# Fitting a nanobody to a Lactococcus nuclear transport factor 2 family protein

A tryptophan on a strand of the target, a nuclear transport factor 2 family protein from Lactococcus, offers a binder both a broad aromatic face and a hydrogen-bond donor. The binder here is a nanobody. All structures and binding effects described below come from computation, not from measurement.

Target sequence: MEDAKKIIILYKDLNDWMVSKQTARLGRLFTEEAYLKHMTGYIQPITEWLEQIDSGEIKYFESTEENVKVLEINNHSAKLLGKNQVKAQVWGSMWSGGLQQIYHFVKINDVWRITGSEASSY

Starting nanobody: QVQLQESGGGLVQAGGSLRLSCAASERISSFAVMGWFRQAPGREREFLAQIFWRNGTTYYAESVKDRTTISRDNAKNTVYLEMNNLNADDTGIYFCAANRRPPLFPNSPWDYWGQGTQVTVSS

Structure prediction before any mutation:
Amino acid sequence: MEDAKKIIILYKDLNDWMVSKQTARLGRLFTEEAYLKHMTGYIQPITEWLEQIDSGEIKYFESTEENVKVLEINNHSAKLLGKNQVKAQVWGSMWSGGLQQIYHFVKINDVWRITGSEASSY
Amino acid sequence: QVQLQESGGGLVQAGGSLRLSCAASERISSFAVMGWFRQAPGREREFLAQIFWRNGTTYYAESVKDRTTISRDNAKNTVYLEMNNLNADDTGIYFCAANRRPPLFPNSPWDYWGQGTQVTVSS
Repeated sequence: MEDAKKIIILYKDLNDWMVSKQTARLGRLFTEEAYLKHMTGYIQPITEWLEQIDSGEIKYFESTEENVKVLEINNHSAKLLGKNQVKAQVWGSMWSGGLQQIYHFVKINDVWRITGSEASSY
Repeated sequence: QVQLQESGGGLVQAGGSLRLSCAASERISSFAVMGWFRQAPGREREFLAQIFWRNGTTYYAESVKDRTTISRDNAKNTVYLEMNNLNADDTGIYFCAANRRPPLFPNSPWDYWGQGTQVTVSS
């Protein structure tokens, strides 16, 4: 399977598992020191994010893919742009809208893993 | 019981600068984020800037980021807003705000608000 197809599948799995709360599976997609930069500027460690999904402090109800594009890819790294329509609840507050994310990937032992992301709205 | 008190407002000449202070009634380390908003006459309150406690990371509204600085002084329990090159559109009430948890989405409600301080820009 082409590397570009692999990271697109990884992005789709990521969004499915966010909604289904598969935090063990989510955790295996990321490097240990991965980060998520939220659209508010908050840079969240991946372990904190996974704990908050587990606890229900963060809930993803829907994530509907609108567009996904591989921006850069080589033998060691990749960058992906994803656009999904998302419904979520954080600390009891609902948000619904377009979530654009740039995901950064590295290839380690022939396995792609996420090192971080930057979110914005569209 | 949390109180946020803004100061430093008033009349400013166009092209000038403002420096606002927000004093908190408890240690600012108890908040994950503090920020500044403003409300121009007849308009909705708009976000200007925020500063995260953990690492001092700052985040600015795009419309003002090139002339705005948010900073803090932990010893004085105070957060500051500096804005340069003021014009009439900068007239409004400026509010300090604080949150105990980091917002992940733009519409997150903020836990605490100051009473606001008026800034008026004259030509």

Residues are numbered sequentially along each chain, not by an antibody scheme. The nanobody's CDR2 loop lies along target residues Met39 to Tyr42 and reaches Glu48. Its CDR3 loop meets the same stretch and a largely hydrophobic surface that includes Val90, Trp91 and the strand tryptophan, Trp95. Each round is compared with the baseline, the best design so far.

## Round 1: F105Y

The F105Y variant is predicted to bind the target about as well, so the baseline stays. Either ring rests against target Met39, Ala88, Val90 and Trp95, suggesting that the added hydroxyl is tolerated but offers little. Elsewhere, binder Pro102 and Pro109 gain contacts while Asn107 loses its hydrogen bond.

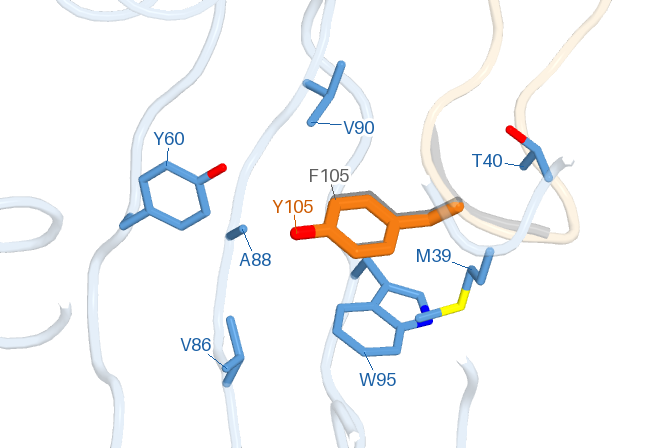
F105Y near target Met39, Ala88, Val90 and Trp95, with the old side chain gray, the new one orange and target residues blue. The close-ups each come from a single predicted structure, whose polar contacts are dashed; only those that persist from model to model count as bonds in the text.

## Round 2: F105N

If the binder takes on F105N, its engagement will likely be severely impaired. The variant cannot be placed reliably on the target. A small polar amide presumably cannot cover the hydrophobic patch that both aromatic rings reach.

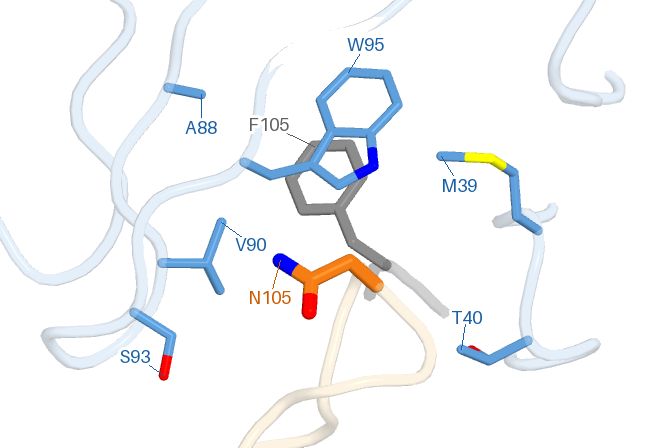
F105N with target Met39, Ala88, Val90 and Trp95.

## Round 3: N107I

Upon N107I, the complex is predicted to form far less readily. Binder Asn107 hydrogen-bonds to the backbone of target Met94 and lies against Trp95, whereas isoleucine touches only Ser93. Its side chain cannot hydrogen-bond, which probably contributes to the loss.

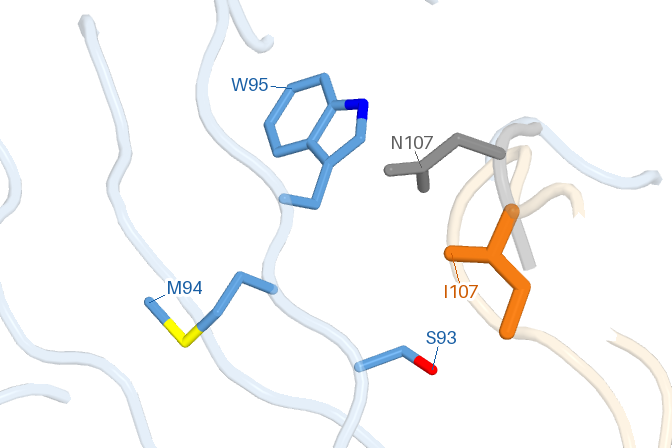
N107I beside target Ser93, Met94 and Trp95.

## Round 4: R101G

The R101G change badly hurts predicted binding. Binder Arg101 leans on target Trp91, which glycine hardly reaches. Binder Tyr59 and Asn107 also lose their hydrogen bonds, and new contacts from Asn55 and Thr57 to target Ile43 do not compensate. Arginine's long chain and flat charged tip suit an aromatic face and may steady the wider interface.

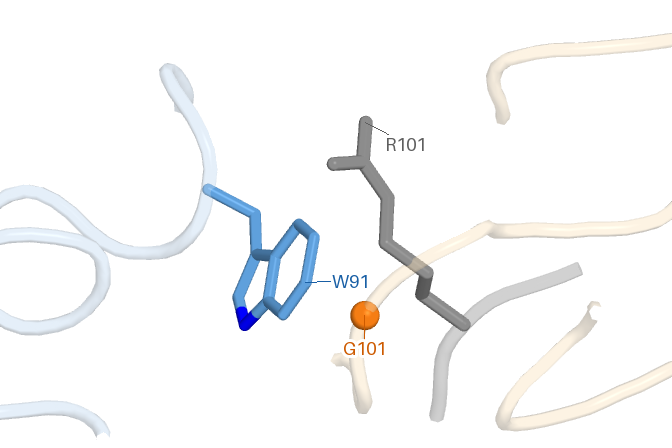
R101G next to target Trp91.

## Round 5: N55L

Owing to N55L, the modelled complex strengthens. Binder Asn55, in CDR2, has no consistent partner, while leucine settles against target Ile43. Burying these aliphatic side chains together plausibly explains the gain. Leu55 joins the baseline.

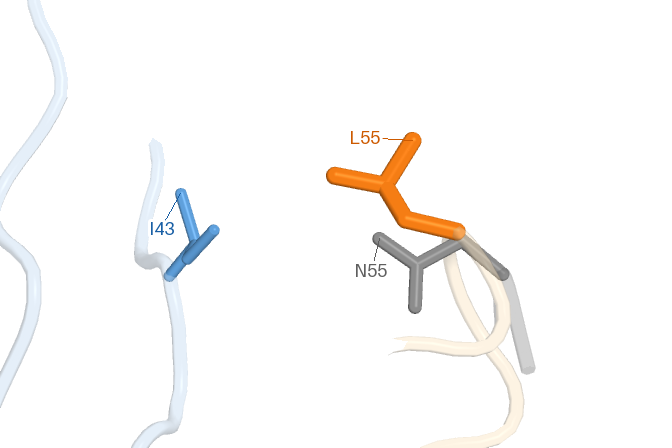
N55L next to target Ile43.

## Round 6: R101I+N107I

My read on R101I+N107I is a large loss in predicted affinity. No dependable binding arrangement emerges once the binder gives up Arg101 against target Trp91 and Asn107 against Met94 and Trp95. N107I is already damaging alone, so the cost of R101I is unclear.

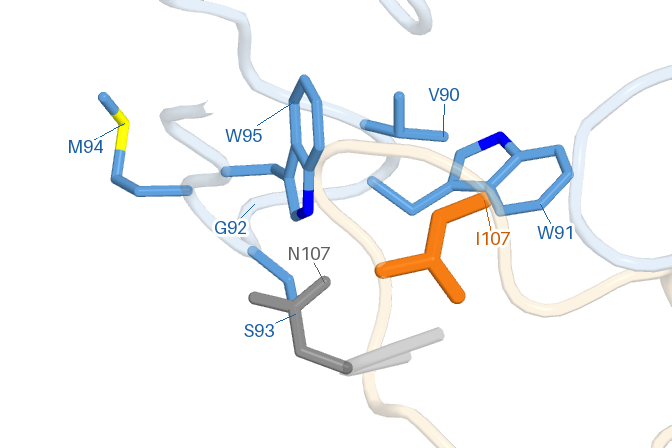
N107I near target Ser93, Met94 and Trp95, with the variant laid onto the earlier design's pose.

## Round 7: R101G+P103F+F105V

The R101G+P103F+F105V variant is expected to bind much worse, and its position on the target is uncertain. Besides repeating the costly R101G, it shrinks the ring facing target Met39 and Trp95 and removes binder Pro103, whose backbone hydrogen-bonds to target Thr40. Losing that rigid proline may also loosen CDR3.

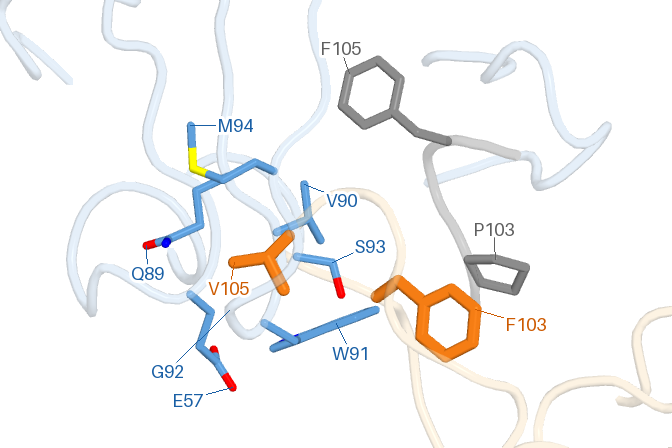
F105V and P103F near target Val90, Trp91 and Ser93, with the variant laid onto the earlier design's pose.

## Round 8: R54K+P103F+F105L

If the binder takes on R54K+P103F+F105L, engagement will likely be greatly impaired. In the baseline, binder Arg54 hydrogen-bonds to the backbone of target Ile43 and touches Pro45, while binder Pro103 and Phe105 cover Thr40 and the hydrophobic patch. The variant yields no trustworthy complex, so the contacts cannot single out a culprit.

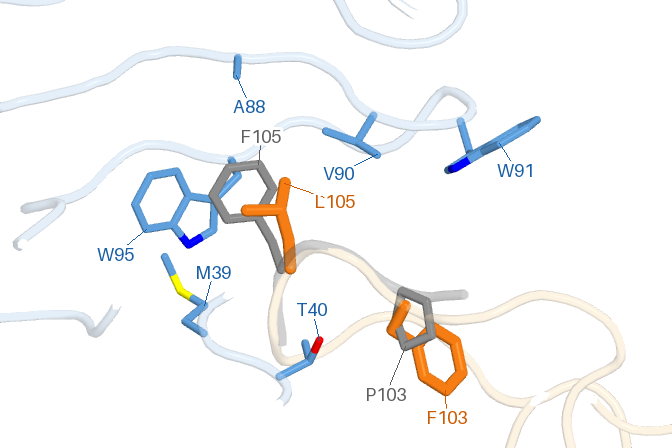
F105L and P103F with target Met39, Thr40, Val90 and Trp95.

## Round 9: T57S+Y59H

Upon T57S+Y59H, the complex is predicted to form more readily. Binder Thr57 only grazes target Gly41 and Ile43, but serine hydrogen-bonds to the Gly41 backbone and sits against Ile43. Binder His59 keeps tyrosine's bond to the target Met39 backbone and its contact with Thr40, though not with Gly41. Binder Pro102 slips off target Trp91.

Smaller side chains may let CDR2 fit the strand more closely, although neither replacement is tested alone. Both enter the baseline.

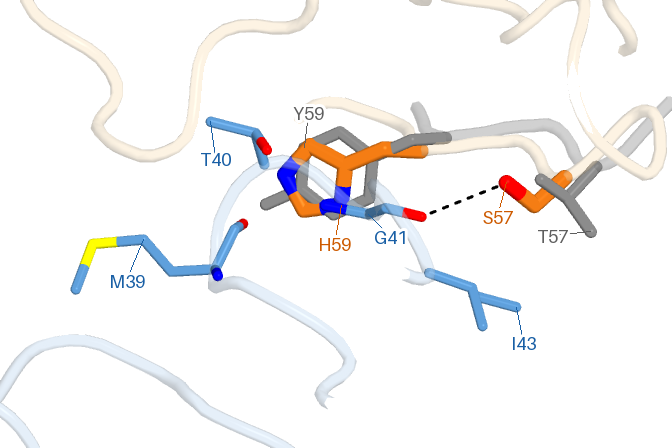
Y59H and T57S along target Met39, Thr40, Gly41 and Ile43.

## Round 10: S57L+L104I

The S57L+L104I change sharply hurts computed binding. Binder Leu57 still meets target Ile43 but lacks serine's hydrogen bond to Gly41. Binder Ile104 retains target His38, Ile58 and Val90 but loses Tyr42, perhaps because it branches nearer the backbone than leucine. Either loss could matter.

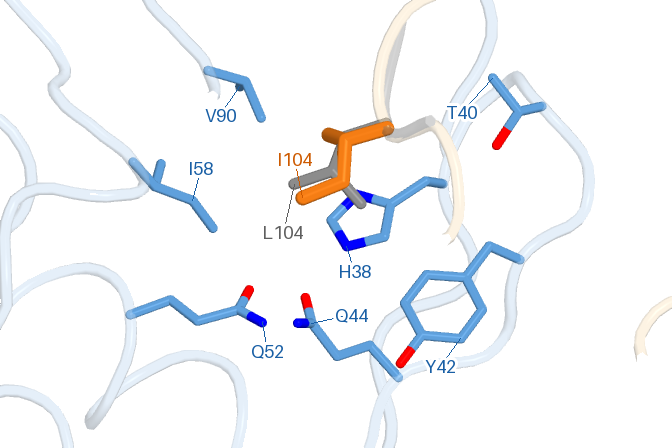
L104I among target His38, Tyr42, Ile58 and Val90.

## Round 11: L104T+N107W

Owing to L104T+N107W, the modelled complex weakens greatly and has no well-defined geometry. Threonine is probably too short and polar to replace binder Leu104 among target His38, Tyr42, Ile58 and Val90. Tryptophan, meanwhile, puts a bulky ring where a compact amide bonds to the target Met94 backbone.

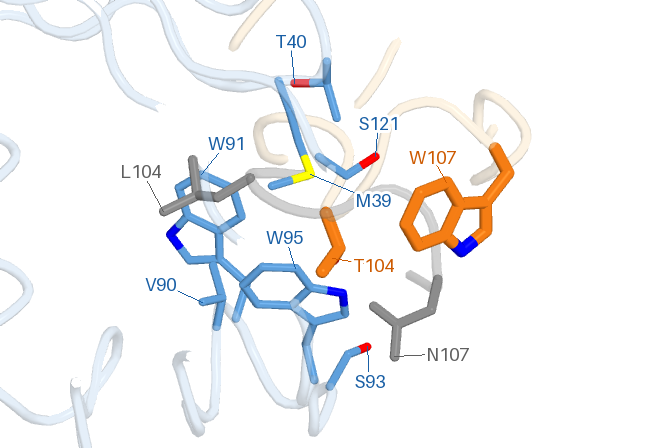
L104T and N107W with target Met39, Val90, Trp91 and Trp95.

## Round 12: R101E+N107I

For R101E+N107I, my read is a steep drop in predicted affinity. Neither new residue keeps a stable hold, so their contacts with target Trp91, Met94 and Trp95 disappear. A carboxylate suits an aromatic face poorly, but N107I alone could account for the result.

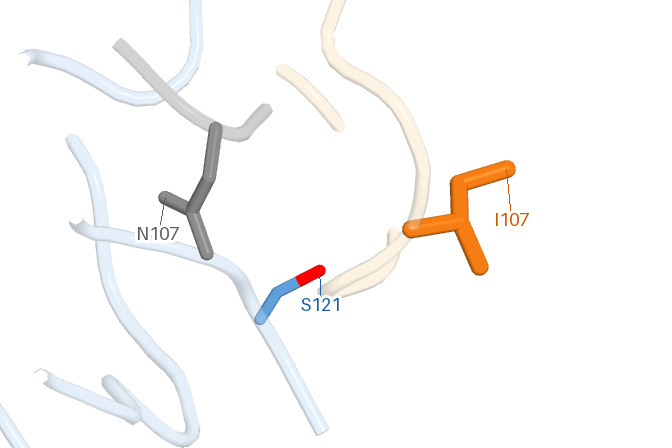
N107I near target Ser121, with the old binder laid onto the new pose.

## Round 13: L55N

The L55N variant is predicted to bind worse. Where binder Leu55 rests on target Ile43, asparagine merely brushes it. This reversal of round 5 suggests that the hydrophobic contact still helps alongside Ser57 and His59, and Leu55 stays.

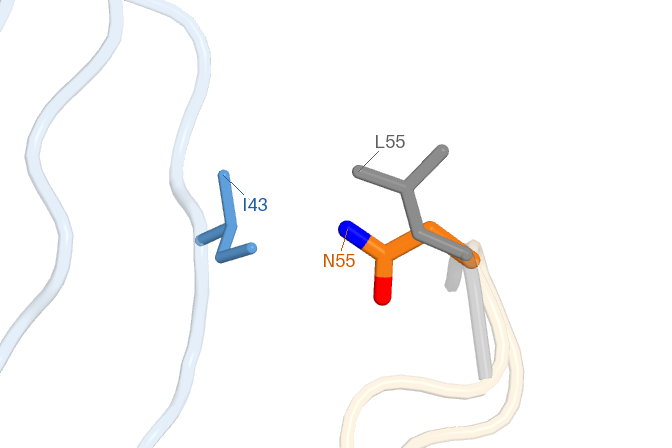
L55N next to target Ile43.

## Round 14: R101G+F105G

If the binder takes on R101G+F105G, its engagement will likely suffer heavily. Binder Gly101 scarcely reaches target Trp91, Gly105 loses the hydrophobic patch, and the nanobody docks differently. The two large side chains probably help fix its orientation.

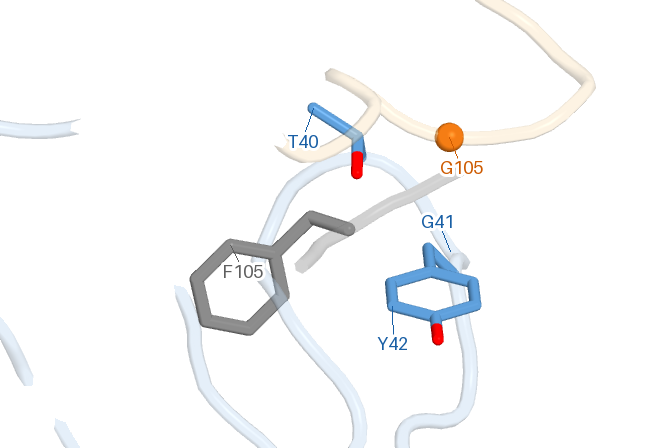
F105G near target Thr40, Gly41 and Tyr42, with the old binder laid onto the new pose.

## Round 15: G56D+P106D+S108A

Upon G56D+P106D+S108A, the complex is expected to form more readily. Binder Asp106 keeps proline's contact with target Met39 and adds a hydrogen bond to Trp95, whose ring NH can donate to a carboxylate. Binder positions 56 and 108 have no lasting target contact before or after. The new bond is a plausible explanation, but no variant isolates it. All three replacements carry forward.

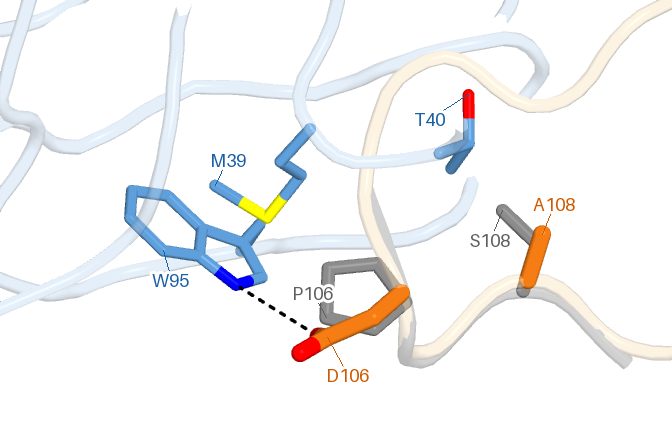
P106D and S108A with target Met39, Thr40 and Trp95.

## Round 16: R54F+H59L+P102S

My read on R54F+H59L+P102S is a loss in predicted affinity. Binder Phe54 still touches target Tyr42 and Pro45 but cannot make arginine's hydrogen bond to the Ile43 backbone. Binder Ser102 keeps target Tyr42 but loses Trp91, which proline touches in the current baseline. Binder Leu59 contacts only target Thr40, as His59 now does. The lost bond and ring contact may share the blame, and the baseline stands.

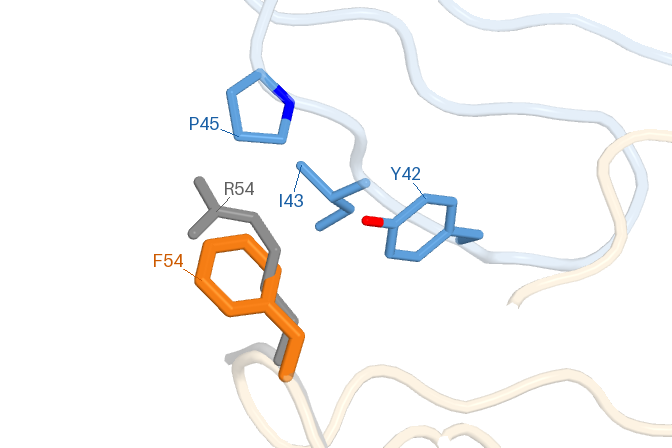
R54F beside target Tyr42, Ile43 and Pro45.

## The final design and what the target wants

The best design carries N55L+G56D+T57S+Y59H+P106D+S108A. It is predicted to bind far better than the starting nanobody, through a confidently modelled interface.

Final nanobody: QVQLQESGGGLVQAGGSLRLSCAASERISSFAVMGWFRQAPGREREFLAQIFWRLDSTHYAESVKDRTTISRDNAKNTVYLEMNNLNADDTGIYFCAANRRPPLFDNAPWDYWGQGTQVTVSS

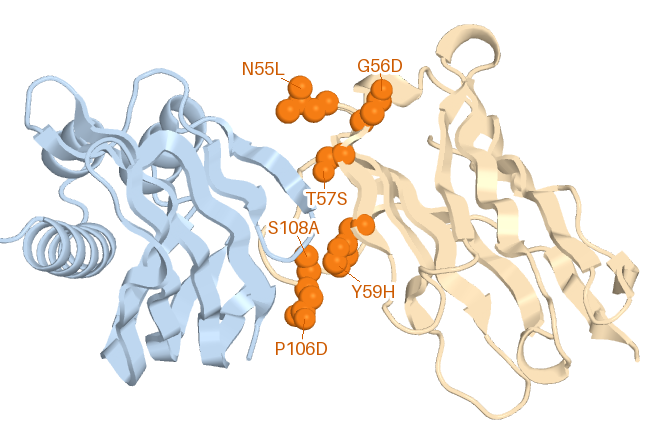
The whole final complex, with the target pale blue, the binder pale orange and side chains that differ from the start as orange spheres.

In CDR3, the predictions favor an aromatic ring at binder position 105 against target Met39, Ala88, Val90 and Trp95, with phenylalanine and tyrosine about equal. They also favor binder Arg101 on target Trp91 and binder Asn107 bonded to the target Met94 backbone. With evidence only from combined replacements, they support binder Pro103 at Thr40, Leu104 in the hydrophobic cluster around Tyr42, and Asp106 as an acceptor for Trp95.

In CDR2, they favor a hydrophobic leucine at position 55 against target Ile43. Less directly, they support side chains that bond to the target's backbone, Arg54 at Ile43 and a small Ser57 at Gly41, accompanied by His59. Binder Gln50 and Phe52 also contact this stretch but remain untested.

The predictions argue against trading the ring at 105 for a small side chain, stripping position 101 to glycine, or putting hydrophobic residues where a polar side chain bonds to the target's backbone.